The surface that the binder covered on DhaL, the ADP-binding subunit of the PEP-dependent dihydroxyacetone kinase from Christensenella sp., was built mostly from helices, with some loop residues alongside. The binder was a three-helix miniprotein of 75 residues. Nothing here was measured: the structures and the effects on binding are all computational predictions.

The target sequence, possibly a single domain of the protein, was: MGSAVPSTMGTLMASGLMSAGKALRGRETLDVRGQADFFQSFYEGVRALGKAEPGDKTFLDGLKPALDVIKEGLCSEQDTIPLAEAAAQAARQGYEGTLGMLAKHGRMAIRGEASRAYLDPGAAVAALLVRAWADQAAGG

The starting binder was: MLRFLLRLIRIFRRIFRRAVQEALELQDPEVVEYVADFYAAFFALTGGPDFDDDEEDEEAAVDAMFSYVEAEYNA

A model of the two together, with the target as the first chain:
Amino acid sequence: MGSAVPSTMGTLMASGLMSAGKALRGRETLDVRGQADFFQSFYEGVRALGKAEPGDKTFLDGLKPALDVIKEGLCSEQDTIPLAEAAAQAARQGYEGTLGMLAKHGRMAIRGEASRAYLDPGAAVAALLVRAWADQAAGG
Amino acid sequence: MLRFLLRLIRIFRRIFRRAVQEALELQDPEVVEYVADFYAAFFALTGGPDFDDDEEDEEAAVDAMFSYVEAEYNA
Repeated sequence: MGSAVPSTMGTLMASGLMSAGKALRGRETLDVRGQADFFQSFYEGVRALGKAEPGDKTFLDGLKPALDVIKEGLCSEQDTIPLAEAAAQAARQGYEGTLGMLAKHGRMAIRGEASRAYLDPGAAVAALLVRAWADQAAGG
Repeated sequence: MLRFLLRLIRIFRRIFRRAVQEALELQDPEVVEYVADFYAAFFALTGGPDFDDDEEDEEAAVDAMFSYVEAEYNA
């Protein structure tokens, strides 16, 4: 089952979690930096297995903008709550930006050129995850 | 060290539950399907709905989960 790459969410999740587990092994703190490293490592695992890049109309198109915002905010020492809120907004904008993209992977790719007329549901998953993360950081 | 990962997994389980609730509120069947698939995969890989066992069981479950994920990925 592990080689049922790009056609199943479970296989992509397994790759992301394995990548994150390897990257975070030995960590002793649960701070914003550690949580950001989780998201980055998860992104890398999904990207590697799915053989996808931003622009291919996938989950990555929602997550990558959020990762960019988090990286920039950590470099400028932005407070956690505003940082997570900004990341959630970036993920939503990434999801909205999938409109017009030609899907190159997964179930959406079956639609061919028609895929351009739809927002990518995989990117929606990423946007929902980052939003939930931001809401948890704010106590809500 | 494993306590860090257990705490992350608990946080992400809550995040996934919230994401499922939000997806249902959107009432977009395709998004709901993707979120449900993501949720099911995450919970299967992290020990299922009853992950709230004691700390010793949680650590063993996390080790088993990552070993299982590694085996599935490399198979």

The starting binder could not be placed on the target with confidence. Each mutant was made from the best design up to that point, called the baseline, and compared with it. Changes always refer to the binder, and the residues they contact belong to the target.

With M1→H/I11→F/F38→H, predicted binding was far stronger, and a credible pose emerged. On the first helix, the new F11 lay against the target's L30, Q35, F38 and W133, a largely nonpolar group well suited to an aromatic ring. On the second helix, H38 rested on the target's M9 and made a backbone-to-backbone hydrogen bond with it, while H1 only grazed R25. The ring at position 11 was a plausible anchor, although its effect was not tested alone. This mutant became the baseline.

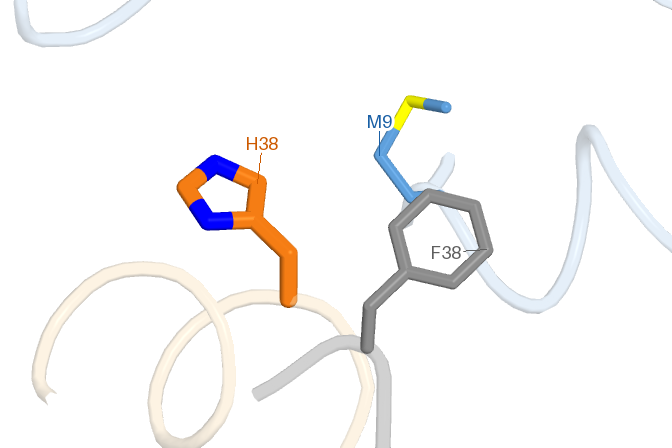
The binder's F38→H beside the target's M9, with the old binder laid onto the new pose; in close-ups the old side chain is gray, the new one orange and target residues blue. Each close-up shows one of several predicted models, with close polar atoms joined by dashes; the text counts only contacts that most of the models share.

The mutant Y34→A/L45→V/Y73→L was inferior by the score. Y34, on the second helix, had spread across the target's M9, P121, G122 and V125, whereas alanine reached only P121. On the third helix, leucine at 73 left M18 and K22 for L49. V45 picked up G10 and A14, but the loss of broad tyrosine surfaces probably counted for more, and the baseline was kept.

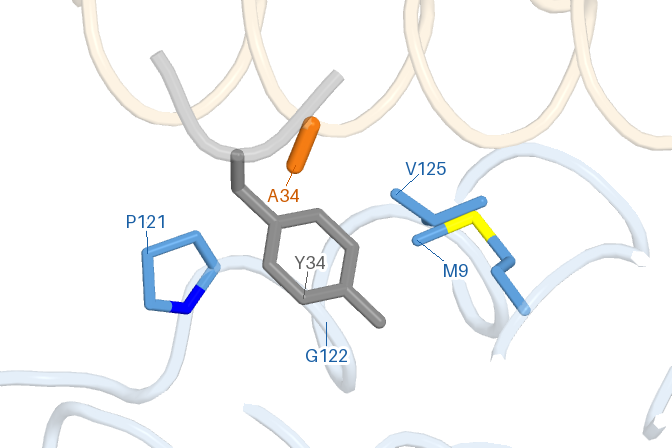
Y34→A with the target's M9, P121, G122 and V125.

Computed binding went up with R7→A/E22→R/L45→V/A75→Q. Arginine at 22, on the first helix, kept the glutamate's contact with the target's L128 and added a salt bridge to D135. Reversing the charge near an acidic residue may have helped. Alanine at 7 gave up a hydrogen bond to the backbone of E28, and positions 45 and 75 had no lasting contact before or after. All four changes were carried forward.

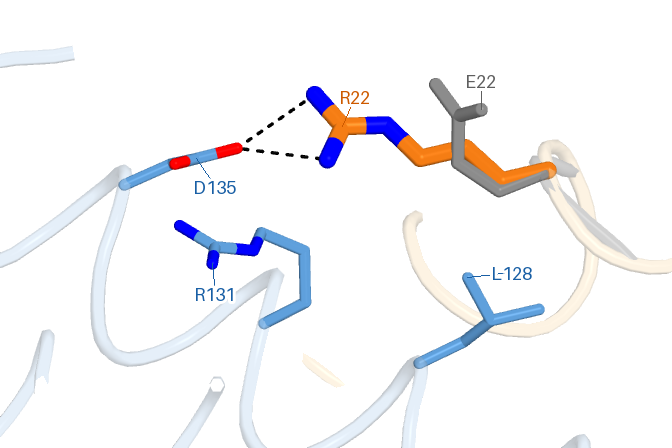
E22→R with the target's L128, R131 and D135.

L8→I/F42→L/A44→E raised predicted affinity. On the first helix, L8 had touched the target's A20, L30 and F38, and isoleucine met L24 and F38, still in nonpolar surroundings. The binder's L42 sat on M13 as the phenylalanine had, and E44 stayed clear of the target. The binder's F12 and F16 actually lost some packing, so the contacts did not explain the gain. The mutant took over as the baseline.

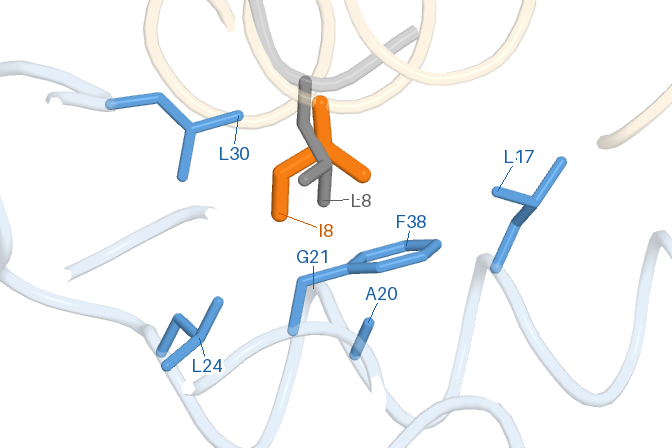
L8→I among the target's L17, A20, G21, L24, L30 and F38.

For F4→K/I8→N/R14→Q, the modelled interface deteriorated sharply and the pose shifted. F4, near the start of the first helix, had covered the target's L24, R27, T29 and L30, but lysine merely brushed E28. Asparagine at 8 left L24 and F38 for L30, while position 14 remained on the fringe of Q136. Polar groups are costly to bury without partners, which probably made the new residues at 4 and 8 poor matches for this patch.

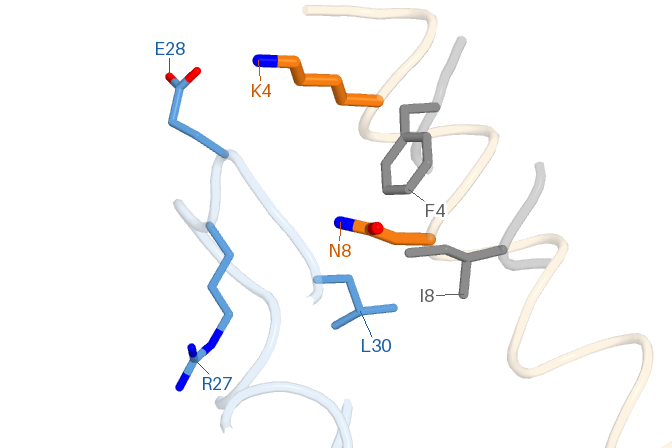
I8→N and F4→K near the target's R27, E28 and L30, with the old binder laid onto the new pose.

V31→W/D37→Q/Q75→T was far inferior by the score and left no reliable pose. In the baseline, V31 on the second helix had rested on the target's P121, D37 had formed a salt bridge with R107, and Q75 had just reached T11. Tryptophan may have been too large for the valine's place, and glutamine lacked the charge for the bridge. Without a pose, these explanations could not be told apart.

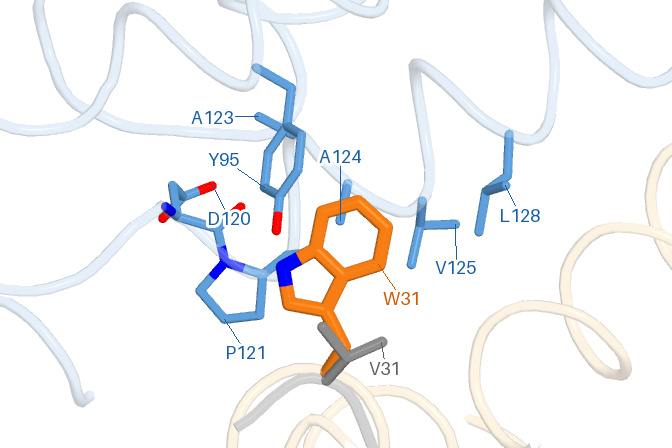
V31→W near the target's P121, A124, V125 and L128, with the mutant laid onto the earlier design's pose.

Predicted affinity fell steeply with F4→L/Y34→F. Leucine at 4 held the target's L24 and R27 but let go of T29 and L30. Phenylalanine at 34 retained the tyrosine's contacts with P121, G122 and V125 and added M9. Farther away, the binder's E72 and Y73 lost their hydrogen bonds to T11 and K22. The local differences seemed small for so large a drop, and neither change could be singled out.

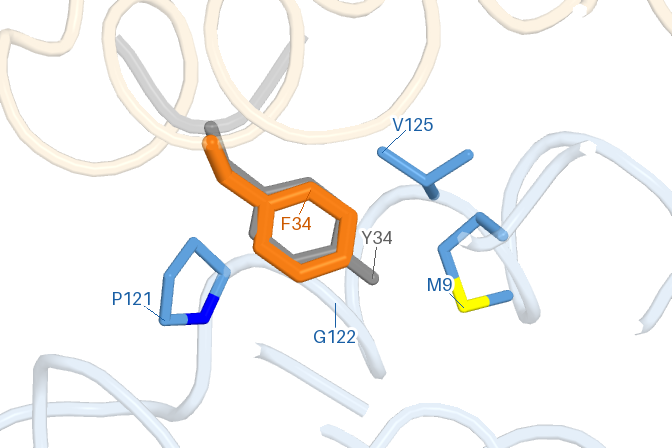
Y34→F with the target's M9, P121, G122 and V125.

With F16→Y/R22→W, computed binding went down a long way. Both new rings on the first helix made more contact than their predecessors: Y16 settled on the target's L129, and W22 extended over L128, R131, A132 and D135. However, the binder's Y39 came away from M9 and V125, and its V69 from L17. Extra bulk on one helix may have disturbed the seating of the other two.

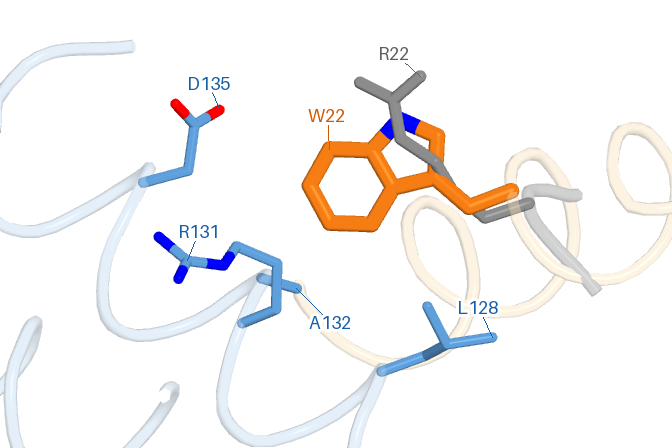
R22→W with the target's L128, R131, A132 and D135.

F12→W/F16→L/Y73→V made predicted binding much weaker. F12, in the middle of the first helix, had fitted among the target's L17, F38, F42 and L129, and the larger tryptophan exchanged F38 for M13. Leucine at 16 packed against L129. The clearest loss was at 73, where tyrosine had covered A14, S15 and M18 and hydrogen-bonded to K22. Valine, apparently too short, made no lasting contact there.

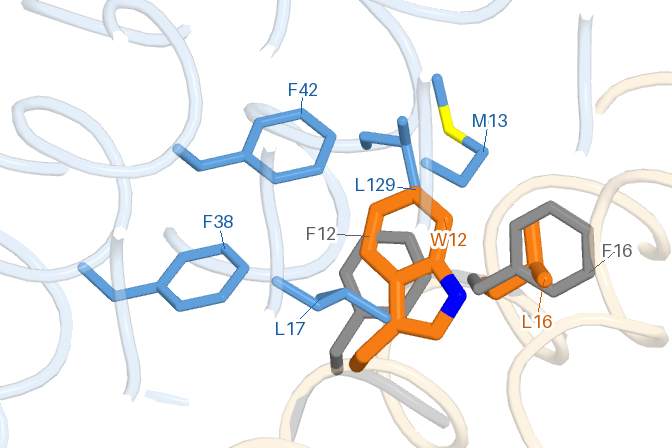
F12→W and F16→L with the target's M13, L17, F38, F42 and L129.

The modelled interface improved with F4→I/E30→A. Isoleucine at 4 kept the target's L24 and R27, while alanine at 30, on the second helix, gave up a salt bridge to R111 and contact with Y118. Elsewhere, the binder's R3 gained a salt bridge to E28, F12 reached M13 and F16 settled on L129, although Y73 lost its bond to K22. A small reseating may have been responsible. Leucine at 4 had touched the same residues in a much poorer mutant, so those contacts alone could not account for the result. This design became the baseline.

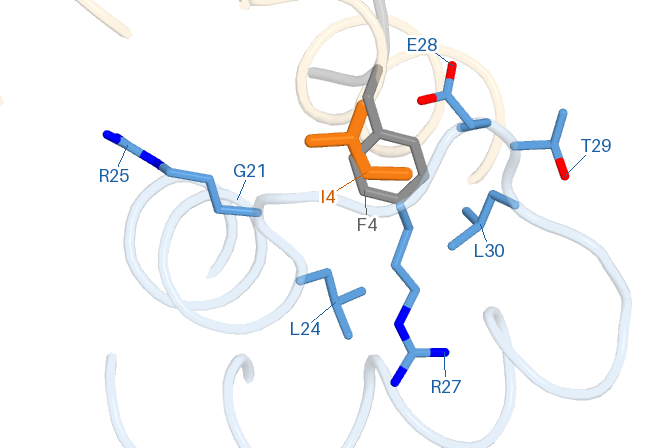
F4→I beside the target's L24, R27, T29 and L30.

F16→H/M65→F/E72→Y lowered predicted affinity greatly. Histidine at 16 stayed on the target's L129, though with a more polar ring, and phenylalanine at 65 gained packing on L17. Tyrosine at 72 lost the glutamate's hydrogen bond to T11 and only skimmed P6 and T11. The neighbouring Y73 also left S15 and M18, suggesting that the end of the third helix had loosened.

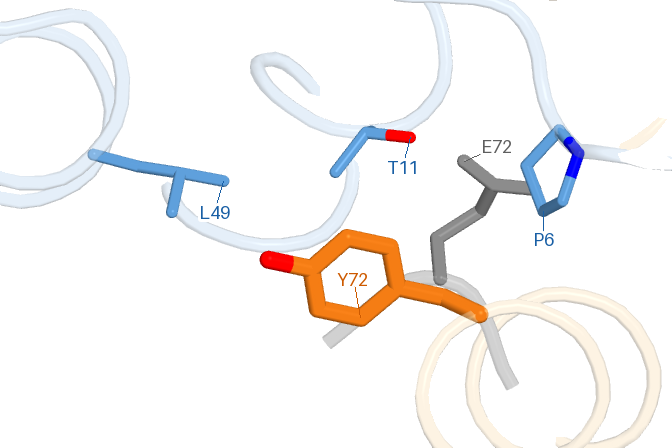
E72→Y near the target's P6, T11 and L49, with the old binder laid onto the new pose.

The mutant F11→L/Y34→T/V35→D/H38→Q was far inferior by the score, with no dependable placement on the target. F11 had been surrounded by the target's L30, Q35, F38, F39 and W133. On the second helix, Y34 had covered P121, G122 and V125, H38 had lain on M9, and V35 had grazed V125. Removing these rings while putting a charge near nonpolar surface probably undermined both helices at once.

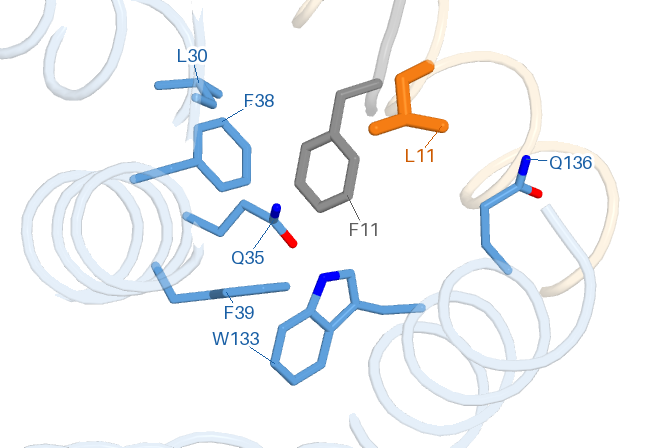
F11→L with the target's L30, Q35, F38, F39, W133 and Q136.

Computed binding dropped heavily with R10→K/I15→L/Y73→L. Position 10 had no lasting contact in either form. On the first helix, I15 had touched the target's L129, A132 and W133, and leucine lost L129, perhaps because it branches farther from the backbone. Leucine at 73 kept S15 and M18 and added A14. These modest differences did little to explain the size of the drop.

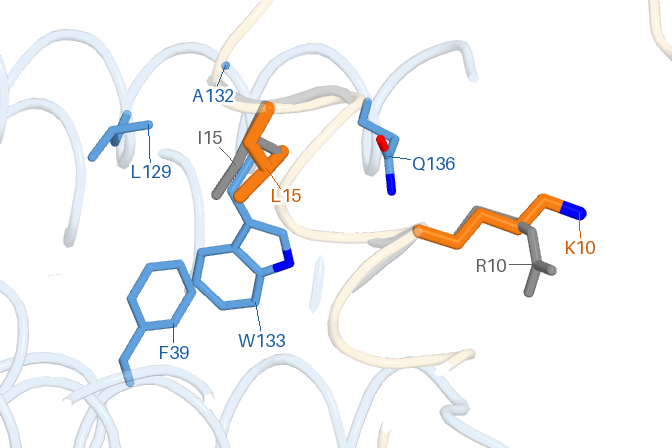
I15→L and R10→K, with the target's F39, L129, A132, W133 and Q136.

With I4→H/F12→L/Y34→M, predicted binding was far weaker. Histidine at 4 hydrogen-bonded to the backbone of the target's G21 and lay against G21, L24 and R25, but left R27, and the salt bridge from the binder's R3 to E28 disappeared. Leucine at 12 met only L17 and F38, where phenylalanine had spanned M13, L17, F42 and L129. Methionine at 34 lost G122. The new hydrogen bond apparently could not make up for the missing aromatic packing.

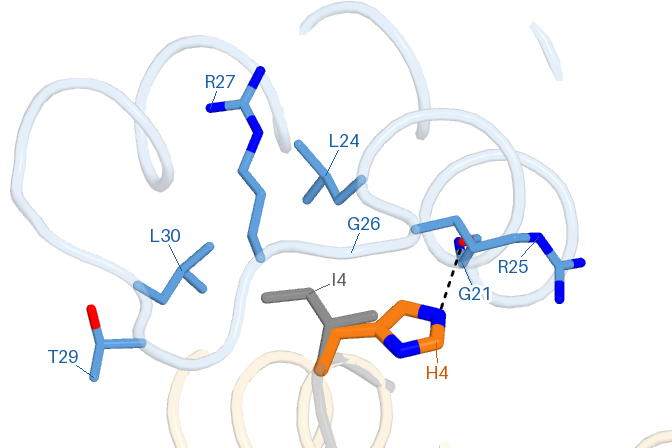
I4→H with the target's G21, L24, R25 and R27.

R14→K/I15→L/R18→M caused the modelled interface to deteriorate greatly. Lysine at 14 made closer contact with the target's Q136, but leucine at 15 again lost L129. Methionine at 18 stayed on A132 yet had no side-chain donor to replace the arginine's hydrogen bond to the backbone of G140. The binder's R3 and E72 also lost their polar links. A second poor result with I15→L suggested that isoleucine fitted better, though other changes had accompanied it each time.

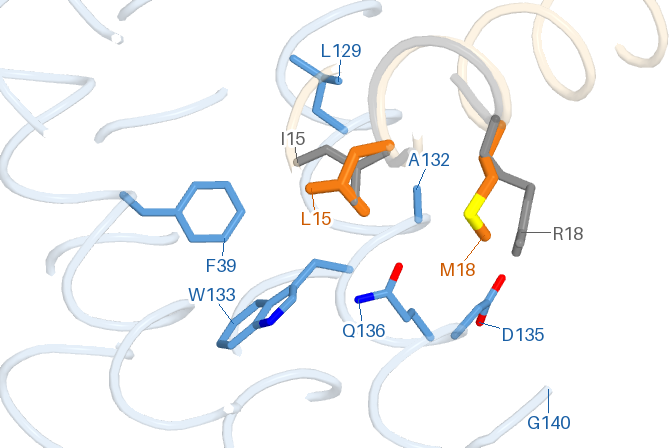
I15→L and R18→M with the target's L129, A132, W133, Q136 and G140.

For M65→F/Y73→L, both on the third helix, predicted affinity fell by a wide margin. Phenylalanine at 65 once more packed against the target's L17, but leucine at 73 left S15 and M18 and scarcely reached T11 and L49. On the first helix, L5 also lost M18 and R3 lost E28. The surface around the target's M18 seemed better served by tyrosine, although crowding by the new ring at 65 remained possible.

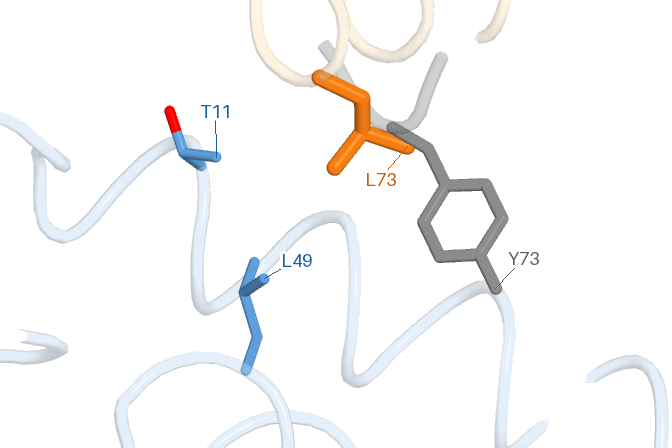
Y73→L near the target's T11 and L49, with the old binder laid onto the new pose.

I4→T/F16→P/R22→Y sent computed binding far down, and no trustworthy pose remained. The original residues, all on the first helix, had contacted the target's L24 and R27 from position 4, L129 from 16 and L128 from 22. Proline lacks the backbone hydrogen that a helix needs and may have distorted this one, while threonine offered less nonpolar surface than isoleucine.

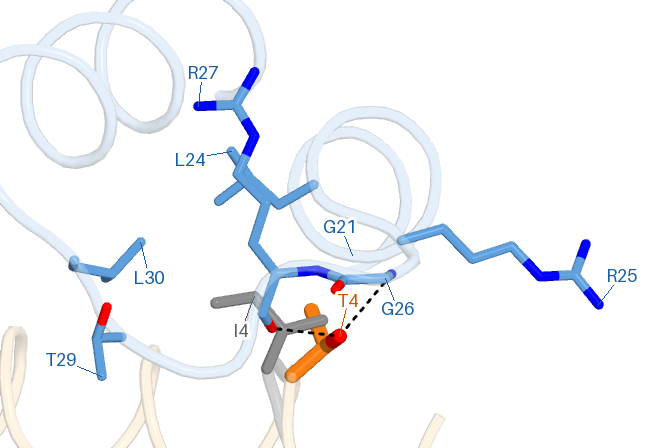
I4→T with the target's G21, L24, R25 and R27.

Predicted binding was much weaker with I4→E/R22→F/L42→V. Glutamate at 4 hydrogen-bonded to the backbone of the target's G26 and kept R27, but abandoned L24. Phenylalanine at 22 spread over L128, R131 and A132, and valine at 42 moved from M13 to M9. The binder's Y39 lost both of those methionines, and I8 lost L30. The added contacts at the margins probably came at the expense of nonpolar packing.

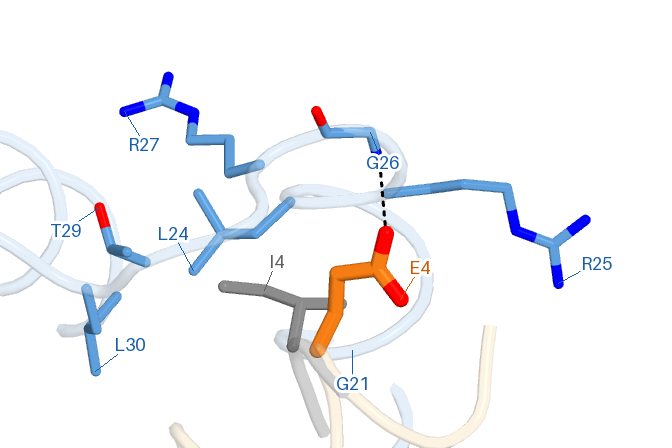
I4→E with the target's L24, R25, G26 and R27.

The best design overall was therefore the baseline established by F4→I/E30→A. It carried M1→H/F4→I/R7→A/L8→I/I11→F/E22→R/E30→A/F38→H/F42→L/A44→E/L45→V/A75→Q, had a confidently modelled interface, and was far superior to the start by the score.

Its sequence was: HLRILLAIIRFFRRIFRRAVQRALELQDPAVVEYVADHYAALFEVTGGPDFDDDEEDEEAAVDAMFSYVEAEYNQ

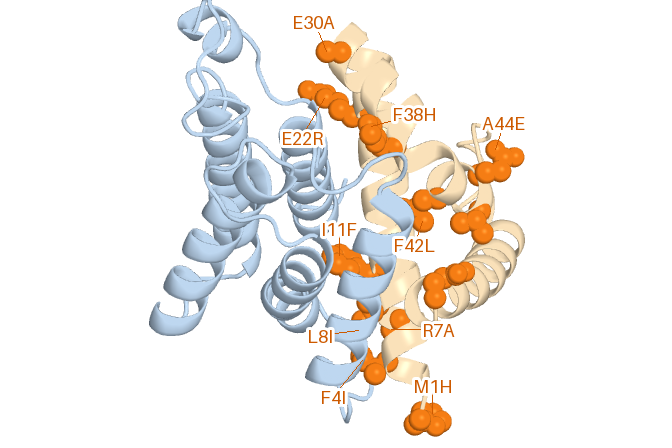
The whole final complex, with the target pale blue, the binder pale orange and side chains that differ from the start shown as orange spheres.

The predictions favored a binder that laid a nonpolar stripe of its first helix along this target. Isoleucines at 4 and 8 covered the target's L24, F11 sat among the target's L30, F38, F39 and W133, and F12 lay against the target's M13, L17, F42 and L129. I15 and F16 completed the packing around L129. On the second helix, the favored set was a compact V31 at P121, Y34 over P121, G122 and V125, and H38, Y39 and L42 across the target's M9 and M13. The third helix contributed V69 and Y73 at M18. Polar links belonged at the rim, from the binder's R3 to E28, R18 to the backbone of G140, and E72 to T11.

Because changes always came in groups, each preference was an inference. The predictions argued against polar residues at 4 and 8, leucine at 11 or 15, a larger or smaller residue at 12, replacing the tyrosines at 34 and 73, and proline within the first helix. They also disfavored mutants with new aromatic bulk at 22, 31, 65 or 72. Side chains that kept all three helices seated fared better in the models than those that simply added contact in one place.